# Substitutions in a nanobody against a PqqD family protein

Our target was a PqqD family protein: MKIKKGFILKSVSDKFIVVPVGEEAVNFNGLMTLNKSGKLLFEALQQESTIESLTELVMEKYEIDQRTAKLDVESFVKKLKDKQIIE

Our starting nanobody, numbered sequentially along its chain, was: QVQLVESGGGSVQAGGSLRLSCAASGTTLSDYATGWFRQAPGKEREGVAALNTGGGTTYYADSVKGRFTVSLDNAKNTVYLQMNSLKPEDTALYYCAAVEFPVMLGIRADEFNYWGQGTQVTVSA

Here is the predicted structure of the unmutated complex.
């Protein structure tokens, strides 16, 4: 799974905003704002990724157990899929 | 626009209980992760409890484990903090916070995008 072409991340103040560009700008409505952990995962998803690789990344960055990290990653990926941001 | 309004603060004797409420408008809280933070005079703001999206995984600071419970009422679009066995050390201004796309990695203030104004809790000896 990977971020579709047409979505970039912009840093504004202390927030991270997903910005649709090109053809996605015509069809994507509303703003999507990420926290710092969401930014980390979004940037990793610029390359082909798995739930397992993203979970390992989160565990390297934060002091949390594998089950908690996996649940958080799955929830984030589900939200991206629901908004049709990943392929 | 997401707005969070805390209520339920007040004064109570040690050993007592209070229930804080955080009512949201402009969104549906079941799509958000929520957290409770507190700040006592002269101290840094600290995380108290958090609830991941959909009321799934909960997180608690060690100082409140077994005494505080966070929960979500979807019908009322409200998050609660039940505080039992209160101690004078629990005296603080309590804040509700929320984030739409959570990677909830503990109770970290810098992971939350929206904040309420706070409700005061005072516990007398």
């Amino acid at each position: 799974m990977k971020i579709k072409k047409g979505f970039i991340l912009k840093s504004v103040s202390d927030k991270f905003i997903v910005v649709p560009v090109g053809e996605e700008a015509v069809n994507f409505n509303g703003l999507m704002t990420l926290n710092k952990s969401g930014k980390l995962l979004f940037e990793a998803l610029q390359q082909e990724s798995t739930i397992e690789s993203l979970t390992e990344l989160v565990m390297e960055k934060y002091e949390i157990d594998q089950r908690t990290a996996k649940l958080d990653v799955e929830s984030f990926v589900k939200k991206l899929k629901d908004k049709q941001i990943i392929e | 626009q997401v707005q969070l309004v805390e209520s339920g603060g007040g004064s109570v004797q040690a050993g007592g209980s209070l229930r804080l409420s955080c009512a949201a408008s402009g969104t549906t809280l079941s799509d958000y992760a929520t957290g409770w933070f507190r700040q006592a005079p002269g101290k840094e703001r600290e995380g108290v409890a958090a609830l991941n999206t959909g009321g799934g995984t909960t997180y608690y600071a060690d100082s409140v484990k077994g005494r505080f419970t966070v929960s979500l009422d979807n019908a009322k679009n409200t998050v609660y903090l039940q505080m039992n066995s209160l101690k004078p050390e629990d005296t603080a201004l309590y804040y509700c916070a929320a984030v739409e796309f959570p990677v909830m990695l503990g109770i970290r203030a810098d992971e939350f995008n929206y904040w309420g104004q706070g409700t005061q809790v005072t516990v007398s000896a």

Every structure and binding effect described here was predicted rather than measured.

## 1. T53W, L105D, E111L

The starting nanobody was our first template. Its T53, in CDR2, rested against target K79. In CDR3, L105 touched target V58, Y62 and I64, while E111 hydrogen-bonded to target N35 and S37. From what the model said, these substitutions likely diminished binding, so we kept the template. The mutant could not be placed reliably, but it had plausibly sacrificed both hydrophobic contact and hydrogen bonds.

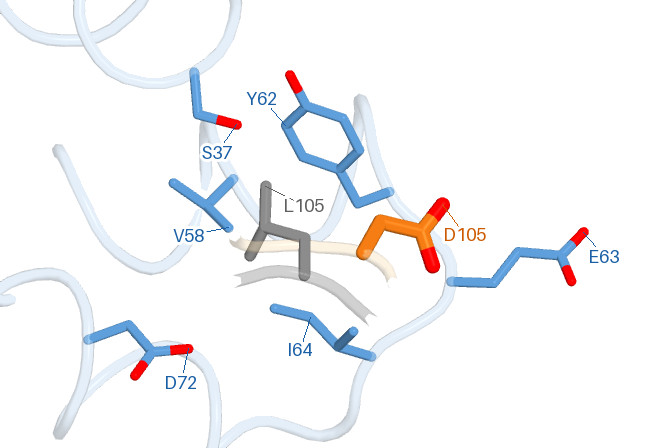
L105D near target V58, Y62 and I64, with the old side chain gray, the new one orange and target residues blue. In every panel, a dashed line is a polar contact in that particular model; only those that persist from model to model count as bonds in the text.

## 2. I107L

Binder I107 had no consistent contact with the target. In summary, predicted binding moved neither up nor down appreciably with I107L, and the template stood. Leucine found no steady partner either, which probably explained the indifference.

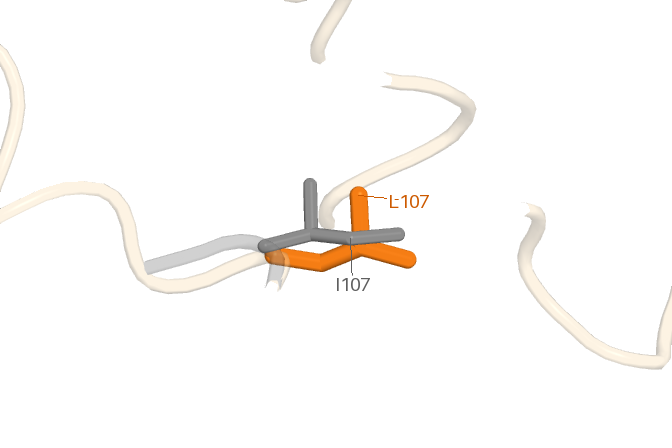
I107L, with no target residue near enough to draw.

## 3. S30I, F101L, M104L, A109E

Binder F101 lay against target M32, L34, K79 and K83, and M104 grazed target D72. S30 and A109 had no steady partners. Against the template, this mutant was predicted to be a better binder, and we carried it forward.

The pose shifted. L101 met target L34, N35 and F76, while L104 settled against target S37, L41, V58 and D72. The backbones of binder P102 and L104 gained hydrogen bonds to target N35 and S37, respectively. I30 and E109 remained unengaged, so the reseating of CDR3 was the likely benefit, though no substitution was isolated.

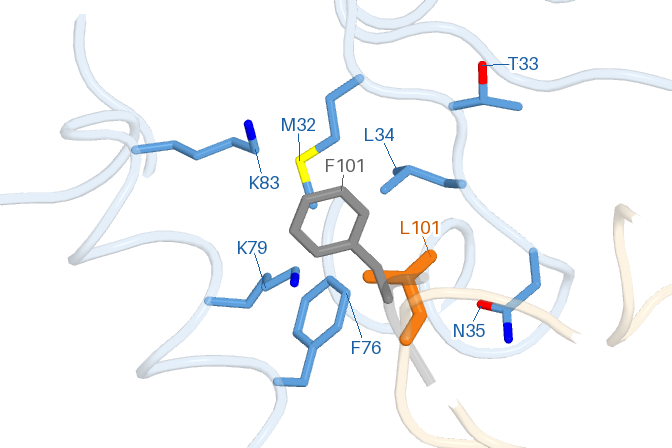
F101L beside target M32, L34, N35 and F76.

## 4. T57D, L101D, L104F

Binder T57 touched target T68, while L101 and L104 occupied the patches around target F76 and L41. According to the prediction, these substitutions made the binder far worse at holding the target, and we dropped them. No dependable pose emerged. Burying a charge at 101 or crowding a rigid ring into 104 could each have been costly.

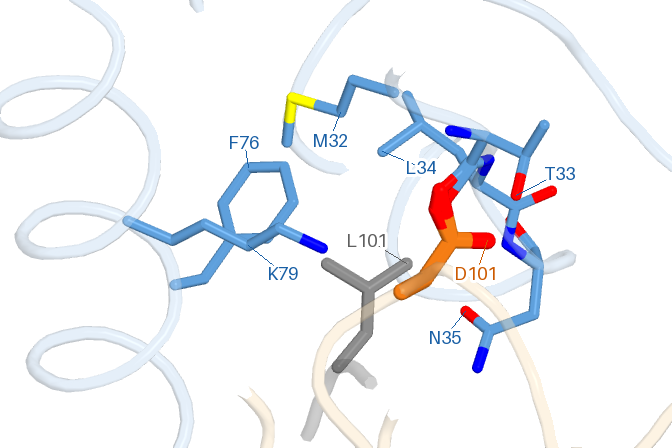
L101D among target L34, N35 and F76.

## 5. G56R

Binder G56, in CDR2, made no lasting target contact. In our computational screen, G56R was predicted to weaken binding, so the template kept glycine. The mutant's placement was uncertain, and the contacts offered no explanation.

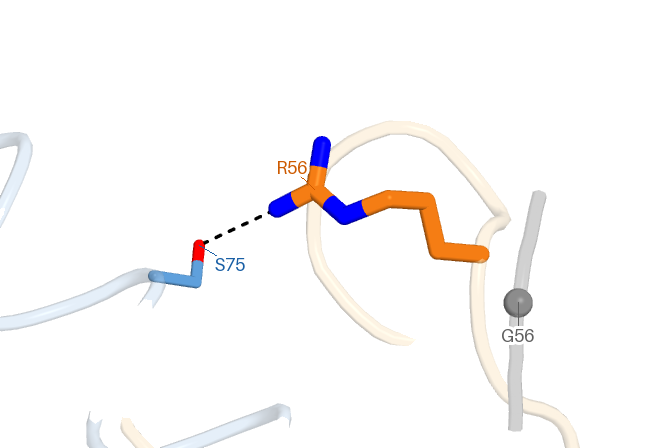
G56R near target S75.

## 6. Y59D, E100W, G106Y

Binder Y59 touched target I64 and hydrogen-bonded to target D72. E100 and G106 only brushed target K79 and Y62, respectively. The model said these substitutions likely diminished binding greatly, and we set them aside. Without a trustworthy pose, we could only suspect repulsion between D59 and target D72, or crowding by the new aromatic rings.

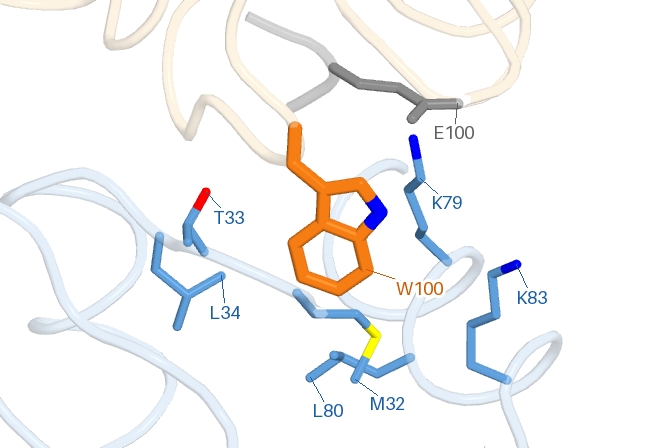
E100W near target T33, K79 and K83.

## 7. L101F, L105P, N113D

Binder L101 touched target L34, N35 and F76, and N113 skimmed target T33 and L34. L105 now lay along target K36, S37 and L40, its backbone hydrogen-bonded to S37. The predicted direction for binding was downward, leaving the template in place. The new contacts could not be established. Proline might have distorted the loop, since it restricts the backbone and lacks an amide hydrogen, but the three effects were inseparable.

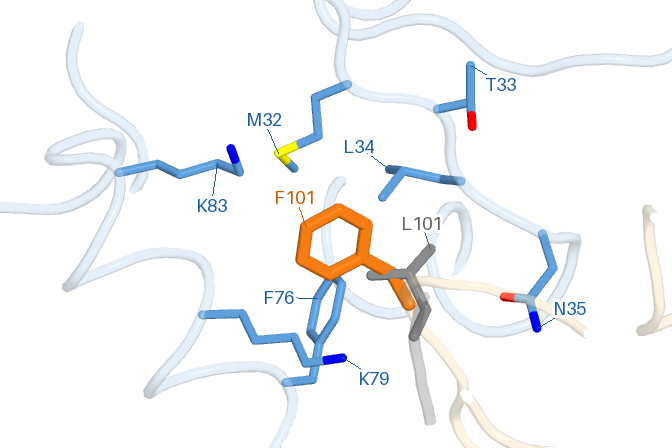
L101F beside target L34, F76 and K79.

## 8. T53D, L105G

Binder T53 only grazed target S75, while L105 still lay along target K36, S37 and L40. Against the template, this pair was predicted to give a better binder, and the mutant became our template.

D53 hydrogen-bonded to target S75 and formed a salt bridge with target K79. Binder D31 and T57 gained hydrogen bonds to target K79 and D72, respectively, whereas G105 merely brushed target Y62. The added polar contacts may have outweighed the lost leucine packing, or glycine may have relaxed the loop.

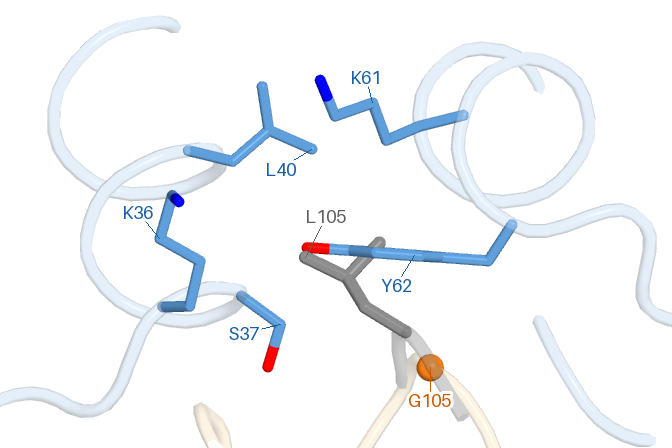
L105G near target K36, S37, L40 and Y62.

## 9. L104S, G105E, E111V

Binder L104 nestled among target residues including L41, V58 and V73. G105 skimmed target Y62, and E111 hydrogen-bonded to target N35 and S37. According to the prediction, this mutant was much worse at holding the target, and we discarded it. It had no reliable pose. Serine was probably too small and polar for the hydrophobic patch, and valine could not reproduce glutamate's side-chain hydrogen bonds.

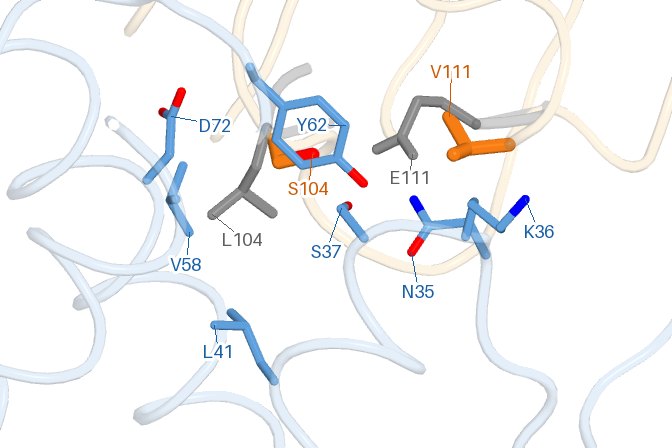
L104S and E111V laid onto the template's pose, near target N35, S37, L41 and V58.

## 10. L101I

Binder L101 sat against target L34, N35 and F76. In our screen, L101I was predicted to weaken binding, so leucine stayed. Isoleucine kept those neighbors and added target M32, and new backbone hydrogen bonds appeared in CDR3. However, binder D53 and T57 lost their hydrogen bonds to target S75 and D72. Branching closer to the backbone may have nudged the interface at CDR2's expense.

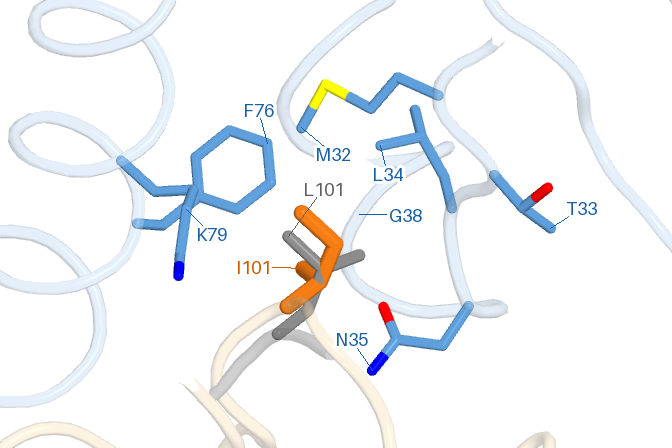
L101I among target M32, L34, N35 and F76.

## 11. E111Y

Binder E111 hydrogen-bonded to target N35 and to both the side chain and backbone of target S37. From what the model said, E111Y alone likely diminished binding sharply, and we retained glutamate. No credible pose was found. A carboxylate can accept several hydrogen bonds in a tight space, an arrangement that bulky tyrosine presumably could not match.

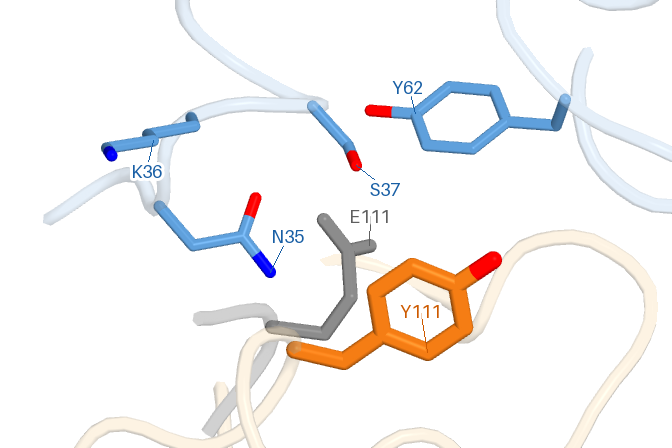
E111Y beside target N35, K36 and S37.

## 12. G56R

Binder G56 still lacked a steady partner, but the template now carried D53 and G105. The predicted direction for binding with G56R was upward, and we carried it forward.

R56 formed a salt bridge with target E74. That apparently outweighed a cost at binder D53, which lost its bridge to target K79 and approached the like-charged target D72. Since the same substitution had fared worse in mutant 5, its value evidently depended on the surrounding sequence.

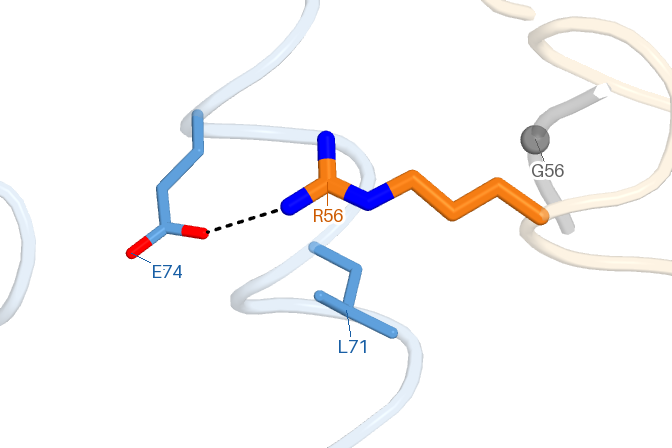
G56R near target L71 and E74.

## 13. P102K, G105H

Binder P102 rested on target S75 and F76, its backbone hydrogen-bonded to target N35, while G105 grazed target Y62. Against the template, this mutant was predicted to be a far poorer binder, and it went no further. Its pose was unresolved. Losing proline might have loosened the loop, and lysine might have been repelled by target K79, though histidine could also have contributed.

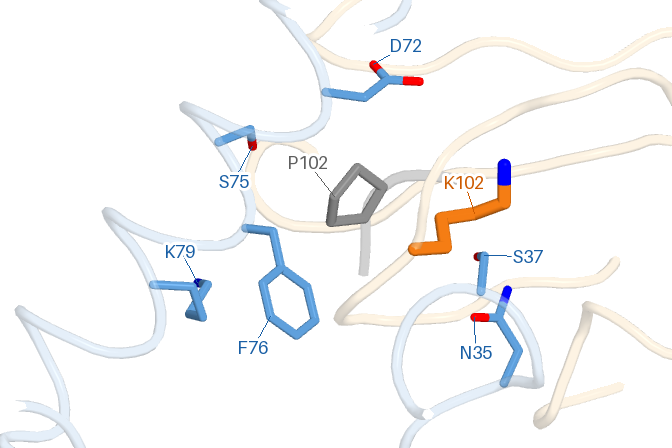
P102K near target N35, S75, F76 and K79.

## 14. D31T, P102S, G105S, E111Q

The backbones of binder D31 and P102 hydrogen-bonded to target K79 and N35, respectively. G105 brushed target Y62, and E111 bonded to target N35, K36 and S37. According to the prediction, these substitutions made the binder far worse at holding the target, so the template stood. The model settled on no pose. Losing proline's rigidity and glutamate's charge were plausible causes, although neither was tested alone here.

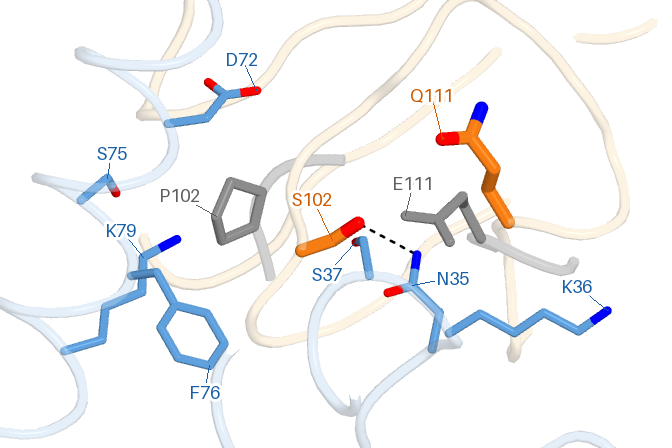
P102S and E111Q near target N35, K36, S37 and F76.

## 15. V99A, L101F, L104M

Binder V99 touched target N35, L101 met target L34, N35, F76 and K79, and L104 filled the patch around target L41 and V58. In our screen, these substitutions were predicted to strengthen binding, and the mutant became the template.

Positions 101 and 104 had regained their starting residues, now seated differently. F101 spread across target M32, T33, L34, F76, K79 and L80, and its backbone hydrogen-bonded to target N35. M104 kept target L41 and V58 while reaching Y62 and F76. A99 scarcely met target N35, but binder E100 gained hydrogen bonds to target T33. The broad ring and flexible methionine may have fitted more fully, perhaps helped by the smaller alanine, but the credit belonged to the set.

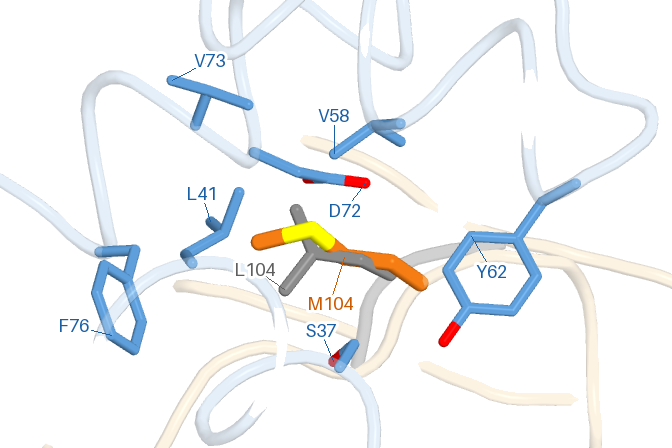
L104M among target L41, V58, Y62 and F76.

## 16. V103I

Binder V103 made only glancing contact with target N35, S37 and D72. From what the model said, V103I likely had no appreciable effect on binding, and we kept valine. Isoleucine stayed just as peripheral, probably explaining the result, although binder E100 lost a hydrogen bond to target T33.

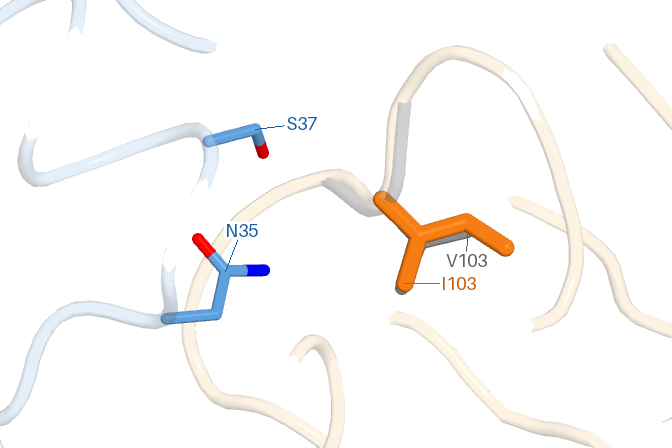
V103I near target N35 and S37.

## What the predictions favored

Mutant 15 was the best overall, with a confidently modelled interface and far better predicted binding than the start. Its sequence was: QVQLVESGGGSVQAGGSLRLSCAASGTTLIDYATGWFRQAPGKEREGVAALNDGGRTTYYADSVKGRFTVSLDNAKNTVYLQMNSLKPEDTALYYCAAAEFPVMGGIREDEFNYWGQGTQVTVSA

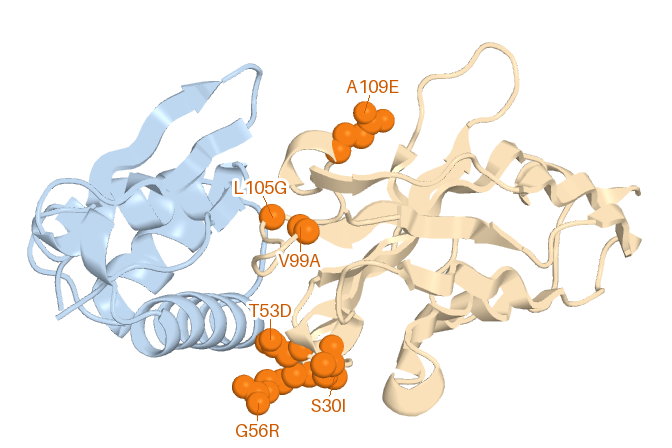
The final complex, with the target pale blue, the binder pale orange and side chains that differ from the start as orange spheres.

The predictions favored a hydrophobic CDR3 center: phenylalanine or leucine at 101 against target L34 and F76, proline at 102, and methionine or leucine at 104 against target L41 and V58. Acidic binder residues flanked it, with E100 bonding to target T33, D110 pairing with target K36, and E111 gripping target N35 through S37. Of these, only E111 was tested alone. CDR2 supplied hydrogen bonds from N52, T57 and Y59 to target D72, and from D53 to target S75. Arginine at 56 was favored only once D53 and G105 were present.

The predictions disfavored isoleucine at 101 and every mutant that replaced E111. On the less direct evidence of combined substitutions, they also argued against a charge at 101, the loss of proline at 102, and a small polar or bulky aromatic residue at 104.